The target is calcium-binding protein CML19 from Cucurbita.

Target sequence: MMDKMALYEKVFKQVDGDGDGKLSPLELQRCMAGVGGSLTLEEAEMVVENLDTDGDGLMGWGEFVAFVEGVGEEEKVSDLKEAFRMYEMDGCGFITTKSLKRMLSRLGESRSIEECNKMIAKFDLNSDGVLNFDEFMFMMS

Starting minibinder: PPSPAALALLPFLNPLYFFASRIQILVFKKKRKKKKEEEGEDDDDDDDDDDKRMIRFIKHYFYAKYFIAASKILDSQ

Backbone model:
């Protein structure tokens, strides 16, 4: 079982395409595109400049770790509670197939009811056809 | 139920999408700060609420992208 720092190291190495131990603005832009984000080169340069403590125009391992660890565990839990509230329907306390489909459509990621059922089933640990907050947290951890 | 191999891949995806969300939030905050400086300091509380909603949306967006990506990996097993 791999600890959190080992996972961060693997992510950093995946983004660091030329293996020089530093992230360029272009590498950051490419990474963001790969996960569905959108970042202009100018924005990527701004991000690197904001995080670059040694002034070489690149983001090193230490700067990467400081950036991702700058969010405390309490804040992460609060963020997950807020996200869960956006997925649930009518305050029912569950993510249903219908509420998931609605939310994905709002995000431009339309999926059929059948696809949403399959997505929920992958993380529905008690097999009740919906996701409760504990199952949602497990998926997002 | 997901296979053991698929479950082993999920820990790598979560940190990547979390990193991406933090990058997008940083960009939003920097652009918002620059816009405030150009328009002066005449802020009102409703603007701060709009900023909080946008940051929440960015987080939610990347949580959804992760959900989709993780589901695809589990389906491919």

None of these binders has been made or tested, so every structure and binding effect here is a prediction.

Binding with F57->K + K65->Q + S71->T is predicted to hold. Binder position 57 largely lets go of target L107, Q65 trades a salt bridge to target E109 for a hydrogen bond, and T71 rests on target M119 as serine does. That salt bridge appears dispensable. The starting design remains the current lead.

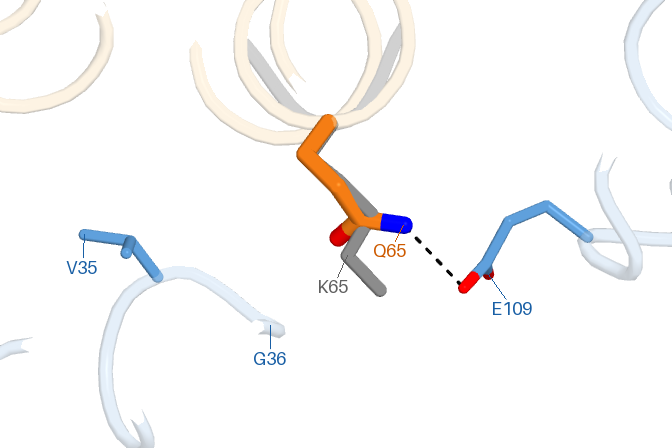
K65->Q with target V35, G36 and E109; close-ups show old side chains in gray, new ones in orange and target residues in blue. Each close-up shows one of several predicted models, with close polar atoms joined by dashes; the discussion ignores those that don't recur across predictions.

For F18->Y + L26->F + F57->Y, the predicted call is no difference. On the first helix, Y18 keeps target V68 and K76 but loses V71, while F26 keeps target V47, N50 and F67 but loses L51. On the second, Y57 still meets target L107. The added bulk finds no new partners, and the candidate is dropped.

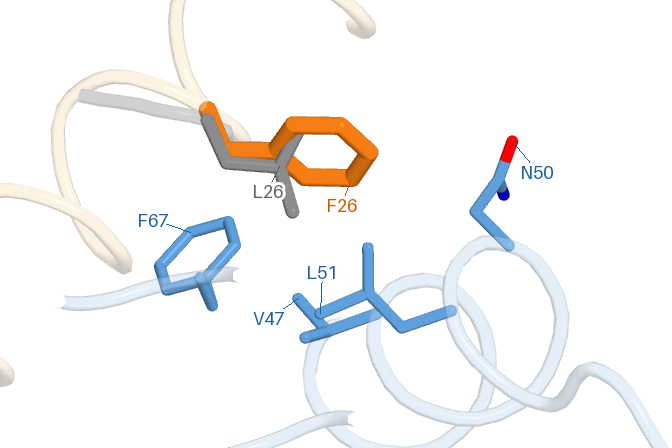
L26->F with target V47, N50, L51 and F67.

The F57->R + Y61->D + Y63->H variant is expected to keep the affinity of the current lead. R57 only grazes target R106, and D61 gives up the tyrosine's hold on target L107 and the G36 backbone. H63 stays against target A83 and M140, exchanging L80 for D79. The contacts don't explain why these losses cost so little.

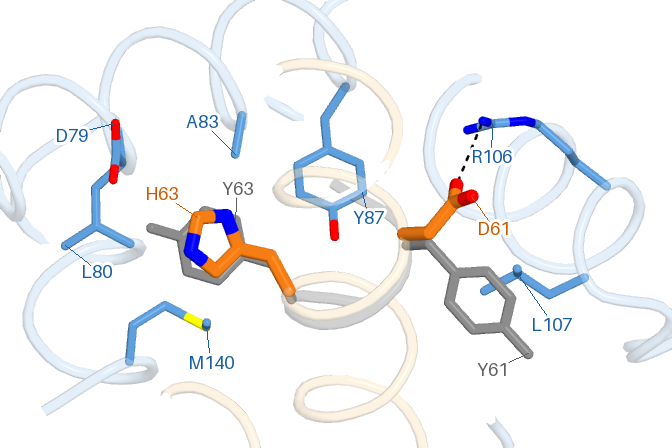
Y63->H and Y61->D with target D79, L80, A83, Y87, R106, L107 and M140.

With Y17->F + H60->N + A70->V, the modelled binder grips the target about the same. F17 covers target V35 without needing a hydroxyl. N60 moves from target M86 to A83 and M103, with its backbone hydrogen bonding to Y87, and the larger V70 settles against target F123. These additions bring no net gain, so none is kept.

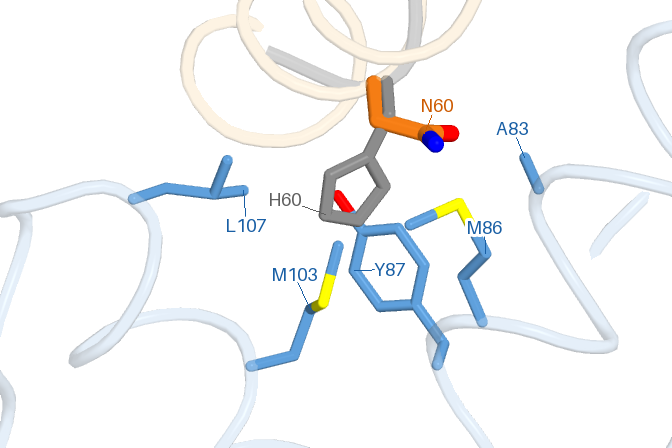
H60->N with target A83, M86, Y87, M103 and L107.

The predicted grip of the D48->E + K52->E + H60->A variant neither tightens nor loosens. Binder positions 48 and 52 make no lasting contact before or after. A60 still touches target M86 and gains a backbone hydrogen bond to Y87, suggesting that the histidine ring is optional.

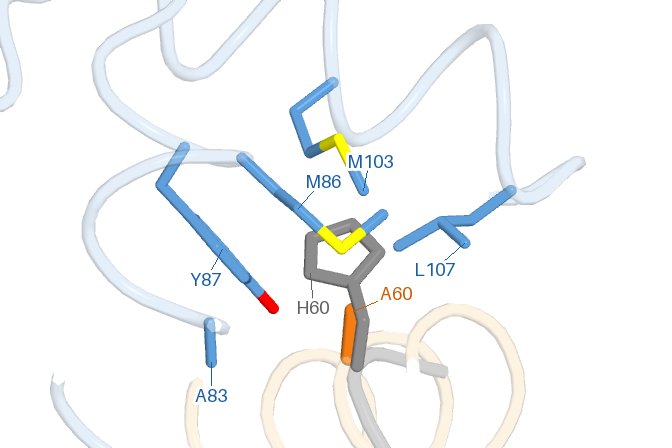
H60->A with target A83, M86, Y87, M103 and L107.

Binding with F18->N + R22->W + I23->F worsens in the prediction. In the current lead, F18 lies on target V68, V71 and K76, R22 on target F67 and V71, and I23 among target L28, M32, L39, V47 and F67. The candidate cannot be placed reliably and is discarded. Crowding that snug hydrophobic patch with larger rings is a plausible cause, though no replacement is tested alone.

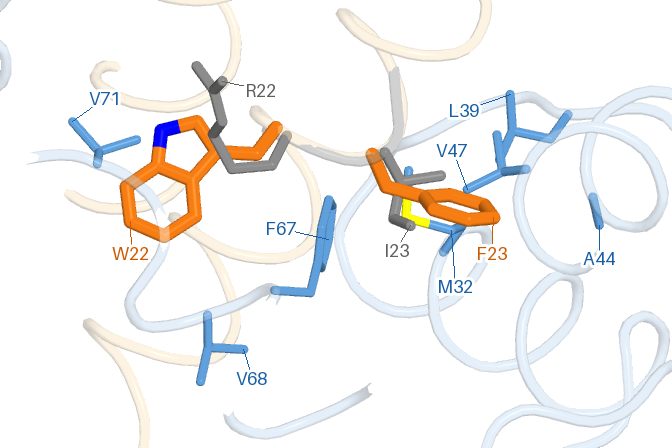
I23->F and R22->W with target M32, L39, A44, V47, F67, V68 and V71.

For F12->A + Y63->F, the computed call is no difference. Shrinking binder F12 gives up packing on target M2, L7 and K10, leaving only a brush with L7 and V11. F63 keeps target L80, A83 and M140 and adds D79, so its hydroxyl seems unnecessary.

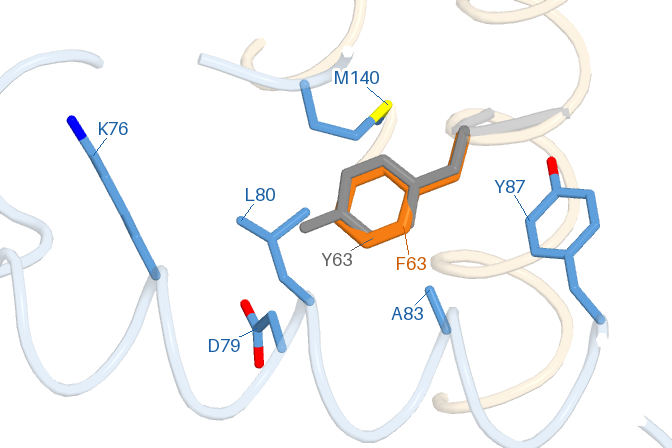
Y63->F with target K76, D79, L80, A83, Y87 and M140.

The Y17->I + V27->E variant is predicted to lose a great deal of affinity. In the current lead, Y17 covers target V35 and V27 sits against target E43 and M46; the candidate has no trustworthy bound structure and is dropped. A carboxylate at 27 would likely be repelled by E43 and be costly to bury, but losing the ring at 17 could also contribute.

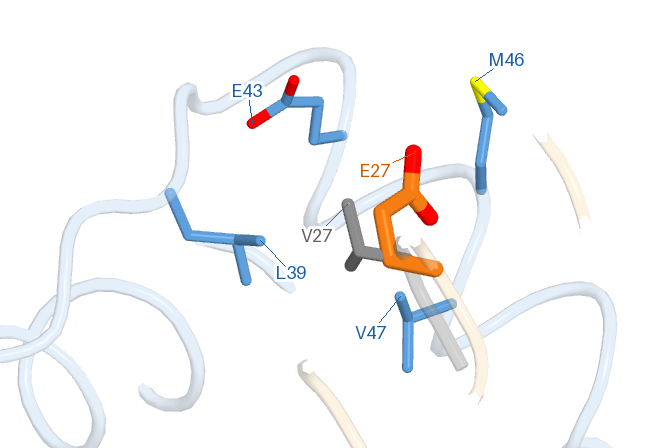
V27->E with target L39, E43, M46 and V47.

With N14->Q + F57->V + F67->Y, the binder is expected to grip about the same. The longer binder Q14 loses the hydrogen bond to the target M140 backbone, and V57 leaves target L107. Binder Y67 stays in the pocket of target L100, M119, F123 and M139, losing L131 but hydrogen bonding to the M119 backbone. Gains and losses may cancel.

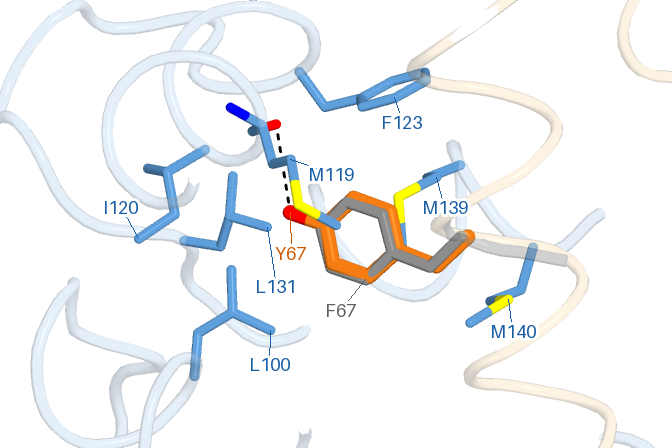
Binder F67->Y with target L100, M119, I120, F123, L131, M139 and M140.

The modelled grip of the Y17->F + Q24->A + S71->T variant is essentially unchanged. F17 stays on target V35, A24 mostly withdraws from target M32, and T71, with its extra methyl, reaches target K122 as well as M119. The starting design is still the current lead.

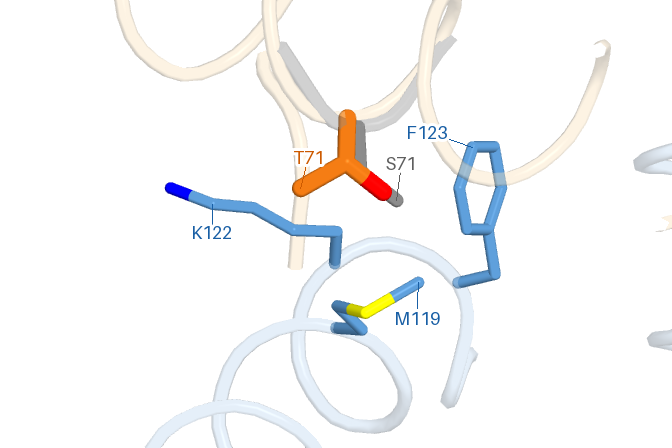
S71->T with target M119, K122 and F123.

Binding with Y17->F + F18->E + L74->I holds in the model. F17 keeps target V35, and I74 keeps target K122 and F123. E18 exchanges aromatic packing for a salt bridge to target K76, while binder R22 picks up the vacated V68. This compensation may be why position 18 can do without a ring.

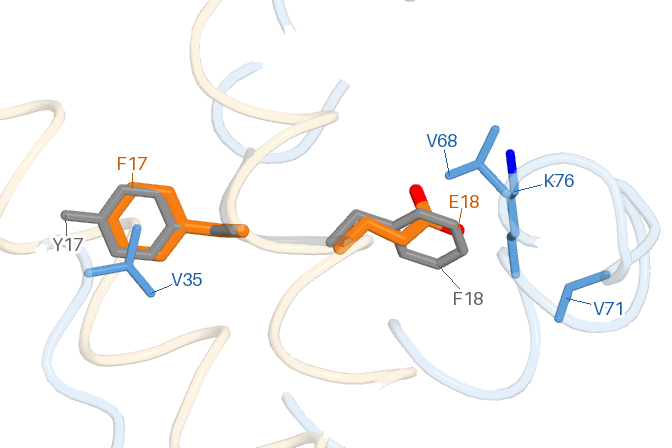
F18->E and Y17->F with target V35, V68, V71 and K76.

For L10->F + L26->Y, the predicted call is no difference. F10 touches target F123 just as leucine does. Y26 retains target V47, L51 and F67 and now hydrogen bonds to N50. This partly polar site accepts an aromatic residue without evidently preferring one.

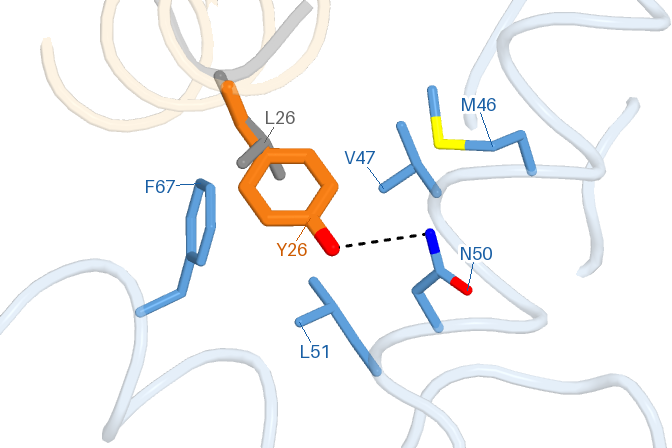
L26->Y with target M46, V47, N50, L51 and F67.

The P11->V + F67->M + D75->N variant is expected to match the current lead in affinity. Binder V11 takes over proline's contact with target L7, and neutral N75 loses the salt bridge to target K122. Binder M67 leaves target L100, M119, F123 and L131 to lie against Y87, M139 and M140. The contacts give no clear reason why this retreat is tolerated.

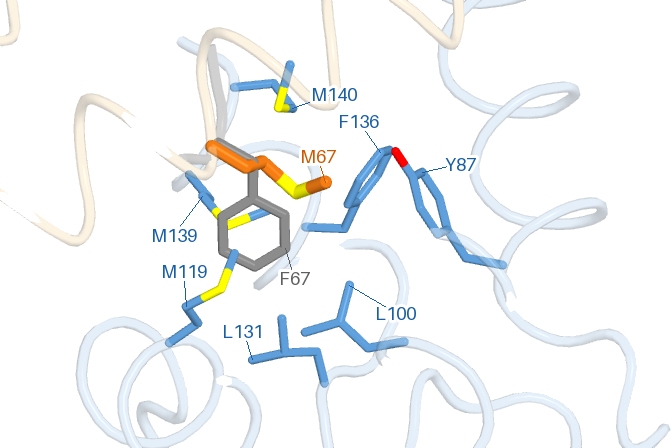
Binder F67->M with target Y87, L100, M119, L131, F136, M139 and M140.

With Y17->F + H60->N + F67->L, the modelled binder grips about as well as before. F17 remains on target V35, and binder L67 reaches only target M139 and M140. N60 spreads over target A83, Y87, M103 and L107, perhaps offsetting the emptier pocket. Nothing is carried forward.

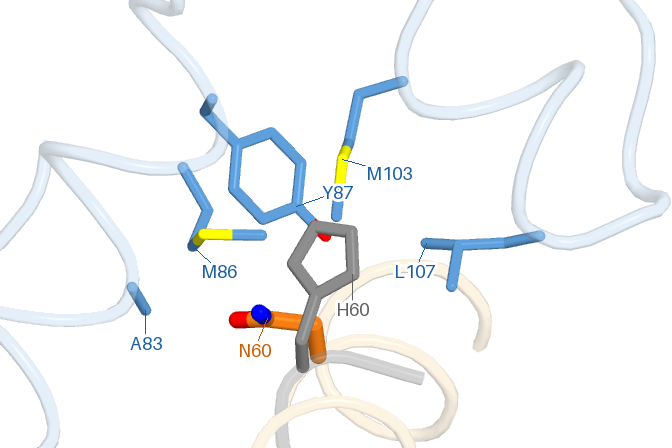
H60->N with target A83, M86, Y87, M103 and L107.

The predicted grip of the Y17->F + Q24->A + F67->W variant tightens. F17 keeps target V35 and A24 barely reaches target M32. Binder W67 retains all of phenylalanine's partners, adds target Y87, I95 and I120, and hydrogen bonds to the M119 backbone.

The indole is the likeliest source of the gain, since the other two replacements made no difference alongside S71->T. It seems to combine the polar bond seen with tyrosine with fuller hydrophobic packing. This candidate becomes the current lead, with all three replacements.

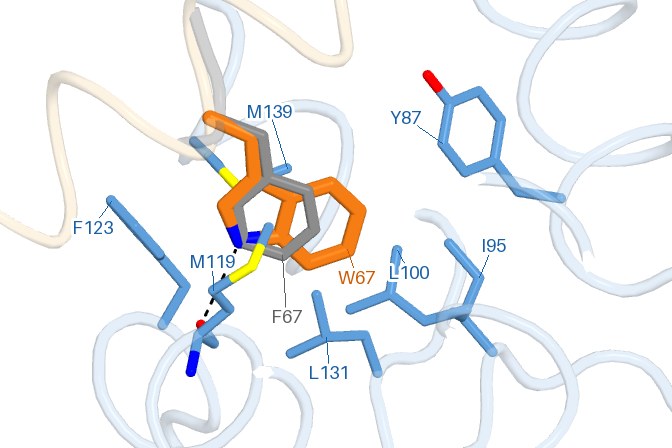
Binder F67->W with target Y87, I95, L100, M119, F123, L131 and M139.

Binding with Y61->H + I68->Y is predicted to hold against this new lead. H61 keeps a hydrogen bond to target E109 but loses L107 and the G36 backbone. Y68 stays on target R111 and M119, exchanging packing on E109 for a hydrogen bond to E115. It looks like an even trade, and neither is kept.

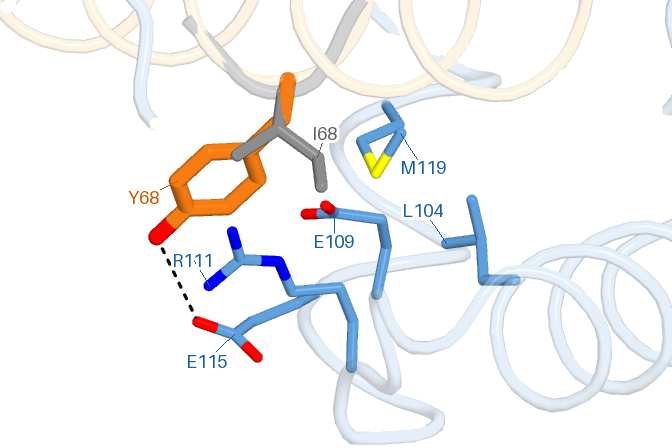
I68->Y with target L104, E109, R111, E115 and M119.

For F17->W + F19->M, the computed call is worse. W17 still covers target V35 and adds a hydrogen bond to its backbone. M19 keeps target C31, F64 and V68 but loses L28 and F67, so the flexible chain probably fills this pocket less well than a ring. W17 may share responsibility, as binder L16 also loses target V35. The current lead stands.

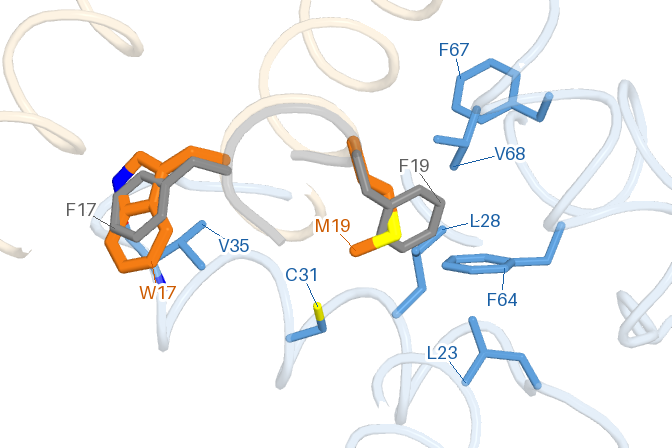
F19->M and F17->W with target L23, L28, C31, V35, F64, F67 and V68.

The P11->A + S71->T variant is predicted to gain a great deal of affinity. Binder A11 only skims target L7, as proline does in the current lead, while T71 adds target K118 to M119. Elsewhere, binder H60 gains target L107 and W67 gains M140, although binder Y61 and Y66 lose hydrogen bonds to the target backbone.

These modest shifts don't explain so large a gain. Removing proline may relax the first helix, but the candidate with P11->V showed no benefit, nor did the earlier ones with S71->T, so the effect may depend on context. Both replacements are kept.

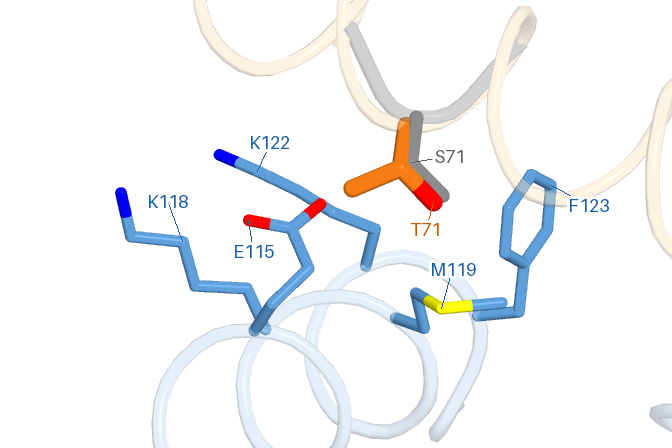
S71->T with target E115, K118, M119, K122 and F123.

That candidate is the best overall, carrying P11->A + Y17->F + Q24->A + F67->W + S71->T, and is predicted to bind far better than the start.

Final minibinder: PPSPAALALLAFLNPLFFFASRIAILVFKKKRKKKKEEEGEDDDDDDDDDDKRMIRFIKHYFYAKYWIAATKILDSQ

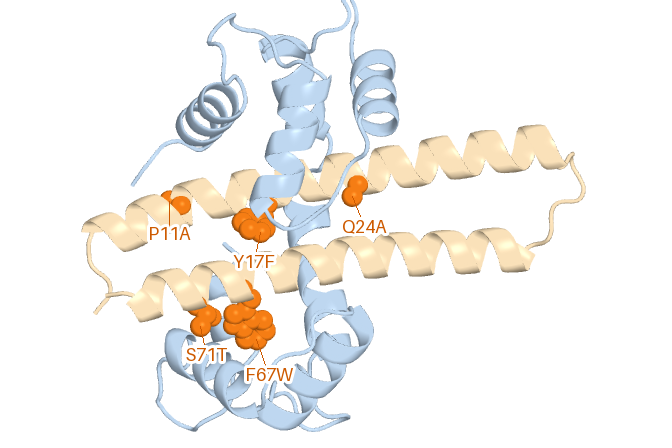
The final complex, with the target pale blue, the binder pale orange and side chains that differ from the start as orange spheres.

The predictions favor a binder that fills the target's hydrophobic pockets with both helices. On the second helix, position 67 does best as tryptophan, reaching target I95, L100, I120 and F123 while hydrogen bonding to the M119 backbone. Threonine at 71, beside target K118 and M119, is favored together with alanine at 11. On the first helix, the safest choices are phenylalanine at 19 against target L28, F64 and F67, isoleucine at 23 against M32 and L39, valine at 27 beside E43, and phenylalanine or tyrosine at 17 over V35.

Binder positions 18, 26, 57, 60, 61 and 63 accept varied side chains, and the salt bridges from 65 and 75 look optional. The combinations to avoid are bulky rings at 22 and 23 with asparagine at 18, methionine at 19 with tryptophan at 17, and above all an acid at 27 with isoleucine at 17.